Engineer: The target is a Sel1 repeat family protein from Pseudomonas: MDDDVIIAKAQELLDSGSAREAHLLIQPLLNASQPDALFLYSTYSVDRNESNEEFERRSIALLTKASTLGHAGATFVLTGYYDSGDMVLMDKPYVAQLCKRAADGGHITAKLIHGLDLFYGANGIRQEKAMGRRLVEEAAQDGVDGALERLQELDSR

The starting binder is a nanobody, numbered sequentially along its chain: EVQLLESGGGEVQPGGSLRLSCAASGFLIEYYEMSWYRQAPGKQREWVSVIKLKGKTKYAESVKGRFTISRDNAKNTLYLQMSSLRAEDTAVYYCARIFFDKFYNAKLSWGQGTLVTVKP

Computed backbone of the complex, before any changes:
């Protein structure tokens, strides 16, 4: 069975509240370190004995592994944790680096955020106005909320 | 289908108490982060409290010490115990499940809401 089909089914099971069934379904993919499966397992717990601290450590470890393997979604989720300091120590400079990686991997919301960093030279990102505008335009074409408004603001400067 | 049904709202005097309930169907709440939000007239919906997947709770500063989030996994029901209520707590209260969409953005599934009115 194709990995994409297994992941889609697991996501359906998670969405319907069947987390244990989803976990059993993706177990072979987890054993193979399949990045989408690593991401999914970062979001739920089926072991009643897992403490909050154990879950948070496992969740961050799984997200980090998926990110290292090129998963743009996991990379973008990590930006939220490092920006807020939830589960990890807050690290704003690292947020910008992760956001760039997620955008390079095609994450549509990250394109907007990193595009703005490029346009303004913000958050430790070297200014590249043309590239920044192109990413904001791509985010707008992808339907990211607020991207069109931001693009219009860039064009008025 | 995921459904969330809030109840327990009503009118109350300042300093009073209410307990809100959120009956969930279509999923088991013990496997998800669950939250309460509220929306006062003319204002944006704002976060109130969360119970994390493994039971850790967090509260907005404006309600800390006055509100308690809890859940009963056997009844698949989320609760918000509210005490020392103030006029500023007047709002429609919403139960929410946190999930990630296909673009890996955090999203919320919402209930219909239950109105809490604290008289001036």
């Amino acid at each position: 069975m194709d990995d994409d089909v297994i992941i889609a089914k697991a996501q359906e099971l998670l969405d319907s509240g069947s987390a244990r069934e989803a976990h059993l379904l993706i177990q072979p993919l987890l054993n193979a370190s399949q990045p989408d499966a690593l991401f999914l397992y970062s979001t739920y717990s089926v072991d009643r004995n897992e403490s909050n601290e154990e879950f948070e450590r496992r969740s961050i470890a799984l997200l980090t592994k998926a990110s290292t393997l090129g998963h743009a979604g996991a990379t973008f989720v990590l930006t939220g944790y490092y920006d807020s300091g939830d589960m990890v120590l807050m690290d704003k400079p690292y947020v910008a680096q992760l956001c760039k990686r997620a955008a390079d991997g095609g994450h549509i919301t990250a394109k907007l955020i990193h595009g703005l960093d490029l346009f303004y030279g913000a958050n430790g990102i070297r200014q590249e106005k043309a590239m920044g505008r192109r990413l904001v335009e791509e985010a707008a074409q992808d339907g990211v909320d607020g991207a069109l408004e931001r693009l219009q603001e860039l064009d008025s400067r | 289908e995921v459904q969330l049904l809030e109840s327990g709202g009503g009118e109350v005097q300042p300093g009073g108490s209410l307990r809100l309930s959120c009956a969930a169907s279509g999923f088991l709440i013990e496997y998800y982060e669950m939250s309460w939000y509220r929306q006062a007239p003319g204002k944006q919906r704002e976060w109130v409290s969360v119970i994390k997947l493994k039971g850790k709770t967090k509260y907005a500063e404006s309600v800390k010490g006055r509100f308690t989030i809890s859940r009963d996994n056997a009844k698949n029901t989320l609760y918000l115990q509210m005490s020392s209520l103030r006029a500023e707590d007047t709002a429609v209260y919403y139960c929410a499940r946190i999930f990630f969409d296909k673009f890996y953005n955090a999203k919320l599934s919402w209930g219909q809401g239950t109105l809490v009115t604290v008289k001036p």

What does the site look like?

Analyst: It spans helices and loops, with acidic target residues such as D15, E56 and D86 among aromatics such as F39 and F55. The binder's CDR1 lies near target L14 to A19, CDR2 brings several lysines, and CDR3 supplies aromatic rings. All structures and outcomes here are predictions, with no measured affinities behind them.

Engineer: Taking the start as the working design, what do Y32N and K58N do?

Analyst: That mutant ranks far worse. In CDR1, Y32 hydrogen-bonds to the backbone of target L14 and rests against G17, while K58 in CDR2 forms a salt bridge with target D86. The mutant has no reliable pose, so its contacts are unknown. Short, neutral asparagine probably replaces neither ring nor charge.

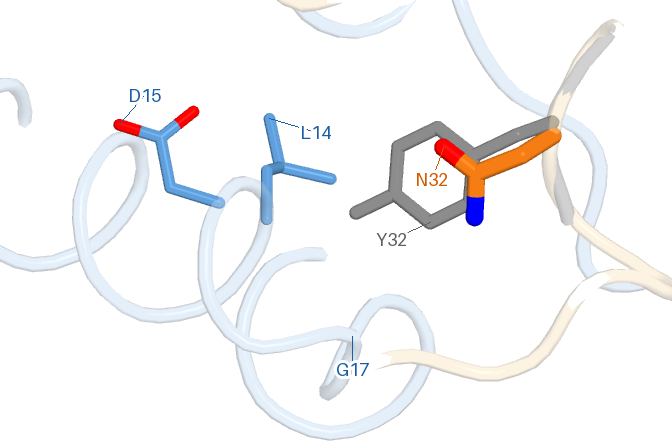
Y32N is laid onto the earlier pose, with the old side chain gray, the new one orange, and target L14, D15 and G17 blue. Each close-up shows one of several predicted models, with close polar atoms joined by dashes; the description keeps to bonds found in a majority of the models.

Engineer: What about L53V with K54P in CDR2?

Analyst: It also ranks far worse. Binder L53 packs against target Y44 and F55, and binder K54 hydrogen-bonds to target S45 and the backbones of D47 and E50. The mutant cannot be placed with confidence. Proline lacks lysine's amine and constrains the backbone, making it a plausible cause, though the replacements come together.

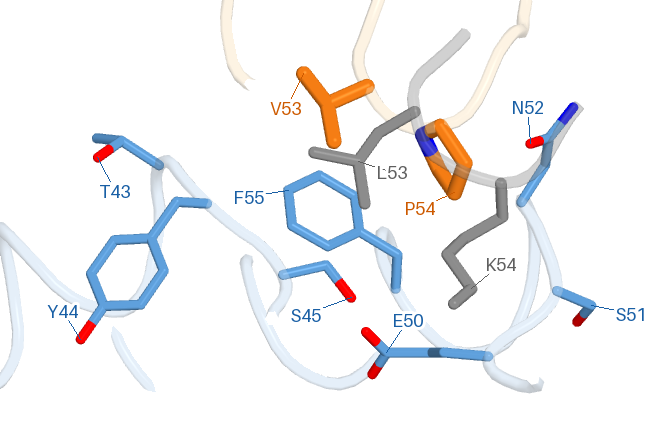
L53V and K54P appear with target Y44, S45, E50 and F55.

Engineer: And L28A in CDR1 with L53M?

Analyst: This ranks better and becomes the working design. Binder L28 only grazes target G17, whereas A28 makes a backbone-to-backbone hydrogen bond with target D15, perhaps because a smaller side chain lets the loop approach. Flexible M53 keeps target F55 and trades Y44 for T43. Either replacement could carry the gain. Elsewhere, binder Y32 loses its bond to target L14, binder F100 leaves target T43, and binder E33 comes near the like-charged target D86.

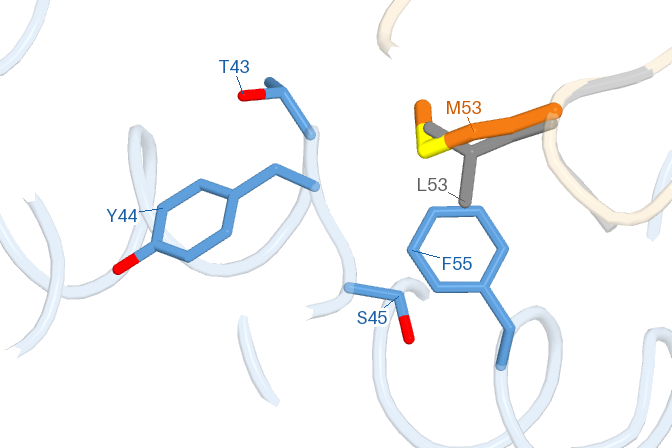
L53M is shown with target T43, Y44, S45 and F55.

Engineer: How do F103H and Y104L fare in CDR3?

Analyst: Far worse than the working design. Binder F103 touches target I108 and bonds through its backbone to H107. Binder Y104 hydrogen-bonds to target D36 and H71 while packing against F39, H71 and G73. No dependable pose emerges, but histidine is more polar than phenylalanine, and leucine lacks tyrosine's ring and hydroxyl, so both packing and bonding may suffer.

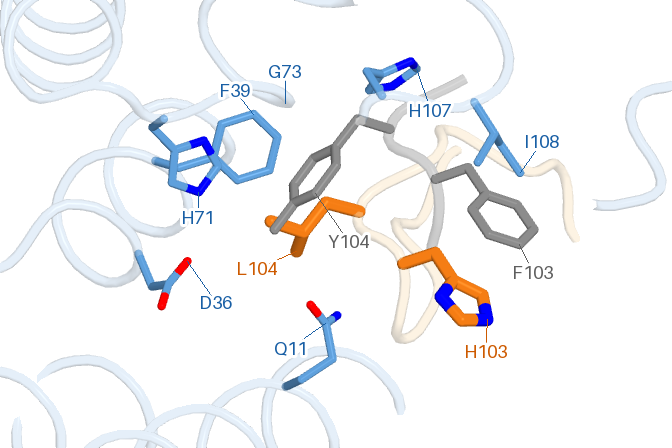
F103H and Y104L appear among target D36, F39, H71, H107 and I108.

Engineer: What happens with E33F in CDR1 and Y104N?

Analyst: The ranking is far worse, with no trustworthy placement. Removing binder E33's charge near target D86 might ease repulsion, but phenylalanine adds bulk. Asparagine is probably too small to cover target F39 and H71 as binder Y104 does, which could mask any benefit at 33.

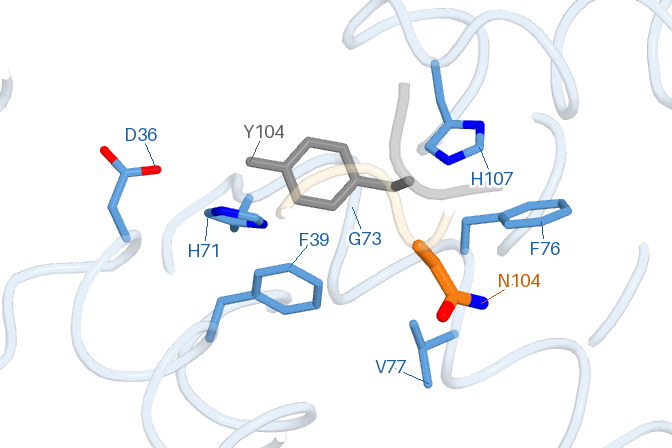
Y104N is drawn with target D36, F39, H71 and G73.

Engineer: How about F27R and A28T, both in CDR1?

Analyst: They rank about the same, so the working design stays. Binder R27 keeps phenylalanine's contact with target D15 and adds a salt bridge to it. Binder T28 retains the backbone bond and adds packing against target D15, S16 and G17. Binder Y31 gains target Y44, and binder M53 shifts from target T43 to S45. The contacts don't explain why these additions bring no gain.

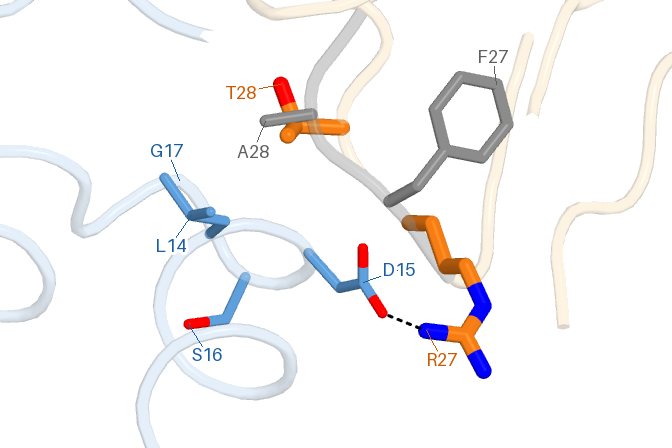
F27R and A28T are shown beside target D15, S16 and G17.

Engineer: Suppose K54S is paired with Y104L.

Analyst: That pair ranks far worse, and its pose is uncertain. Serine is probably too short to reproduce binder K54's bonds along the target loop from S45 to E50. Leucine cannot make binder Y104's side-chain bonds to target D36 and H71. Their separate costs are unknown.

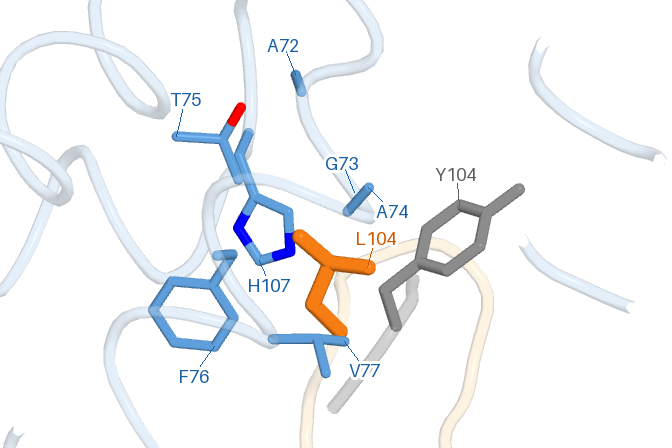
Y104L is overlaid on the earlier pose near target G73, F76, V77 and H107.

Engineer: And K52A in CDR2 with Y104N?

Analyst: Again the mutant ranks far worse. Binder K52 forms salt bridges with target E56 and D86, which alanine cannot do, and N104 lacks the ring that lies against target F39. With no convincing pose, either loss is only a likely explanation.

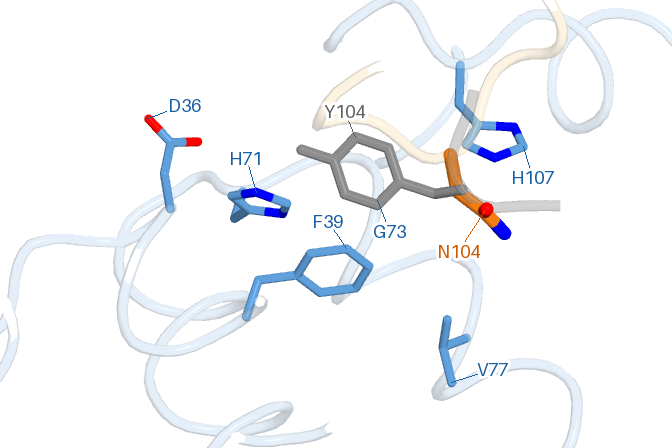
Y104N appears with target D36, F39, H71 and V77.

Engineer: Where does Y31Q in CDR1 with M53Y land?

Analyst: It ranks far worse. Binder Y31 rests on target G17 and A19, but glutamine only brushes those residues, T43 and Y44. Binder Y53 keeps target F55 and exchanges T43 for S45, bonding to its backbone, while binder K54 loses its own bond to S45. A flat ring may suit the small residues facing 31, whereas one at 53 may disturb the neighbouring lysine.

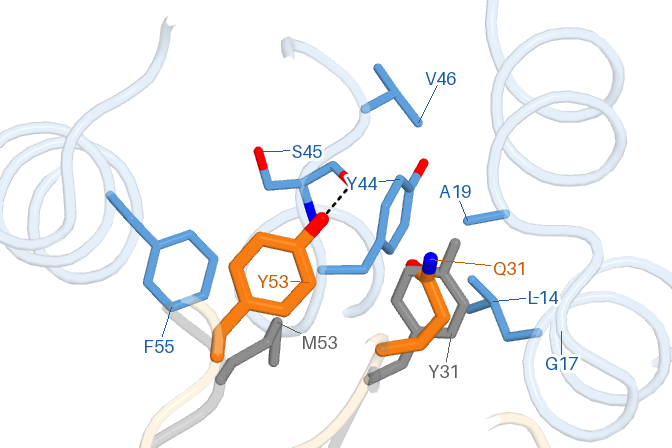
Y31Q and M53Y are drawn with target G17, A19, S45 and F55.

Engineer: What do F27Y and Y32W do in CDR1?

Analyst: They make the design rank far worse. In the working design, F27 lies against target D15, and Y32 hydrogen-bonds to target Q11 and D15. The mutant's placement is unresolved. Tryptophan is bulkier and lacks the hydroxyl, which may matter at 32, although the added hydroxyl at 27 could contribute.

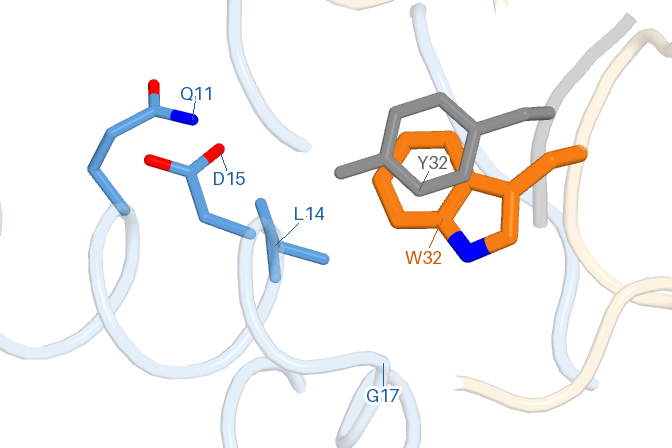
Y32W is shown with target Q11, L14, D15 and G17.

Engineer: What about K54H and K56Q in CDR2?

Analyst: This mutant ranks far worse too. Besides its hydrogen bonds, binder K54 packs along target S45, E50, N52 and F55, and binder K56 also touches target N52. The new contacts cannot be assigned, but losing lysine's reach at 54 and positive charge at both positions plausibly hurts beside an acidic loop.

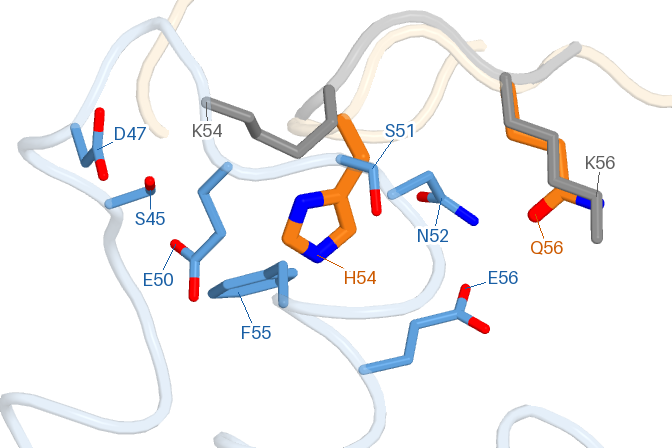
K54H and K56Q are laid onto the earlier pose beside target S45, D47, E50, N52 and F55.

Engineer: And F100Y with K107S in CDR3?

Analyst: The result is a far worse ranking, without a credible pose. Binder F100 sits against the hydrophobic target F39 and V77, where a hydroxyl may be costly to bury. Binder K107 has no consistent target contact, but replacing it could alter the loop's shape or the overall charge attraction.

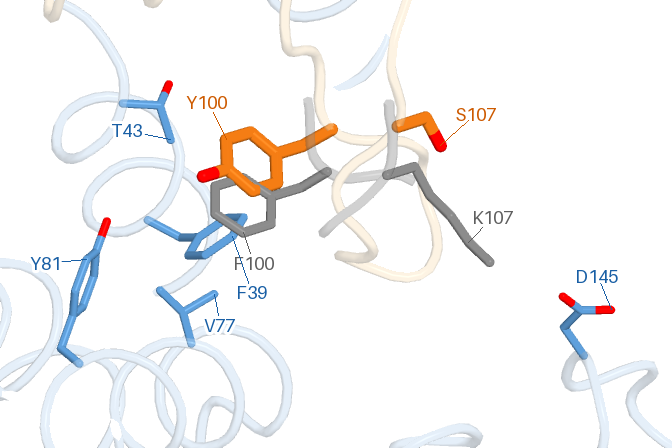
F100Y and K107S appear with target F39, T43, V77, Y81 and D145.

Engineer: How does M53V do with A106L in CDR3?

Analyst: It ranks better, and both replacements join A28 in the working design. Binder V53 keeps target F55 and gives up T43, while neither alanine nor leucine at 106 touches the target consistently. The contacts leave the gain unexplained. Valine being acceptable here does point toward proline as the trouble in the earlier L53V and K54P mutant.

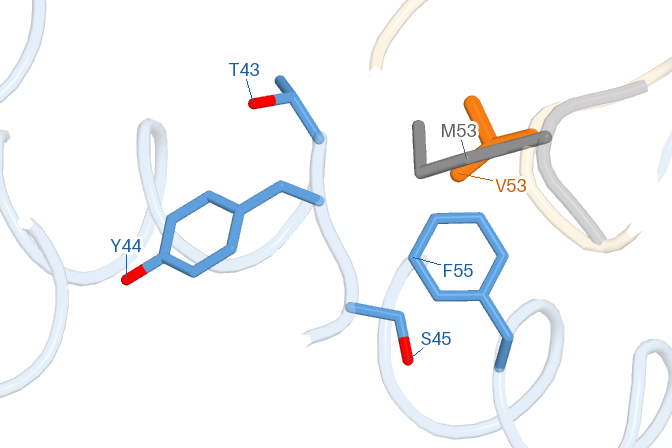
M53V is drawn beside target T43, Y44, S45 and F55.

Engineer: What comes of Y31F with K52D?

Analyst: They rank far worse than the new working design, and no pose is dependable. Aspartate puts a negative charge where binder K52 pairs with target E56 and D86, so repulsion is likely. Phenylalanine retains the ring that binder Y31 lays on target G17 and A19, though the missing hydroxyl could also count.

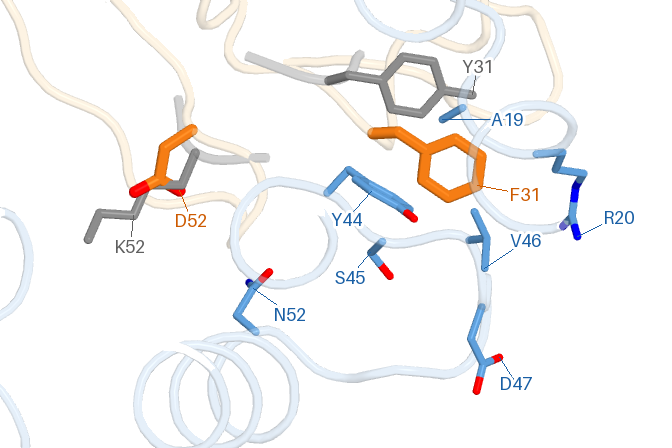
Y31F and K52D are shown with target A19, Y44, D47 and N52.

Engineer: And A28L with K52R?

Analyst: That ranks worse, so neither is kept. Binder L28 packs against target S16 and G17 but loses the backbone bond to D15. Binder R52 pairs with target D86 but no longer E56. Binder K56 and K58 gain salt bridges to target E56 and D86 respectively, binder E33 is no longer close to target D86, and binder Y31 loses target G17. The larger side chains may shift both loops in ways the new pairings cannot repay.

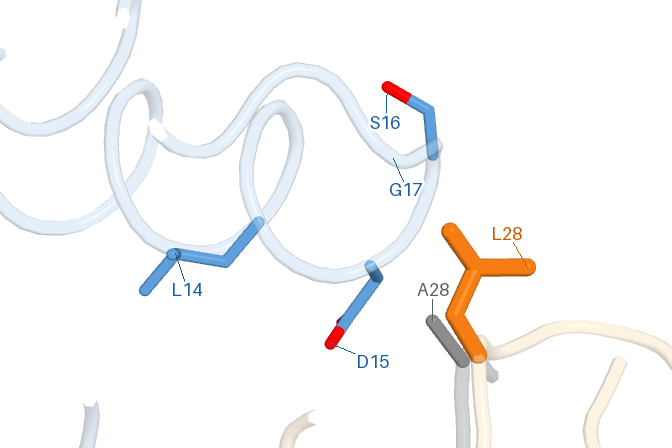
A28L appears beside target L14, D15, S16 and G17.

Engineer: Which design is best overall?

Analyst: The one carrying L28A, L53V and A106L relative to the start. It ranks far better than the start, and its predicted interface is confident: EVQLLESGGGEVQPGGSLRLSCAASGFAIEYYEMSWYRQAPGKQREWVSVIKVKGKTKYAESVKGRFTISRDNAKNTLYLQMSSLRAEDTAVYYCARIFFDKFYNLKLSWGQGTLVTVKP

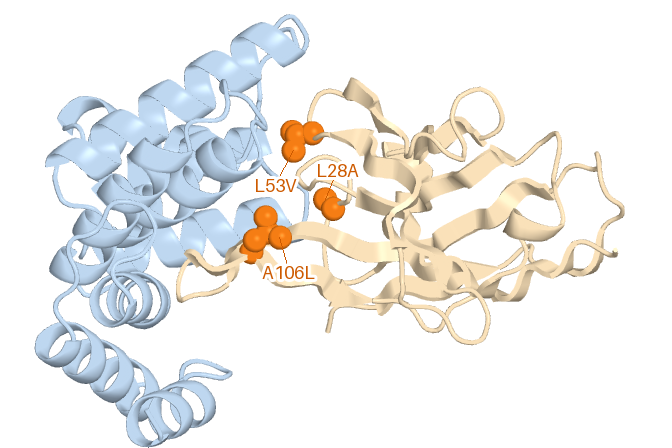
The whole final complex shows the target in pale blue, the binder in pale orange, and side chains that differ from the start as orange spheres.

Engineer: So what does this target want from a binder?

Analyst: The predictions favor lysines in CDR2: K52 for target E56 and D86, K54 for the target loop from S45 to N52, and K56 alongside. They favor a modest hydrophobic side chain at 53 against target F55. In CDR1, they prefer a small residue at 28, alanine or threonine, whose backbone bonds to target D15, with Y31 covering target G17 and A19 and Y32 bonding to target D15. In CDR3, they keep F100 on target F39 and V77, F103 on target I108, and Y104 on target F39 and H71. Binder N105 bonds to target T109 but is never varied.

Replacements come in pairs, so each position's preference is an inference. The predictions disfavor mutants that remove the charge at 52, replace K54, strip the ring from 31 or 104, or exchange one aromatic for another at 32 or 100. Extra contacts alone do not ensure better predicted binding.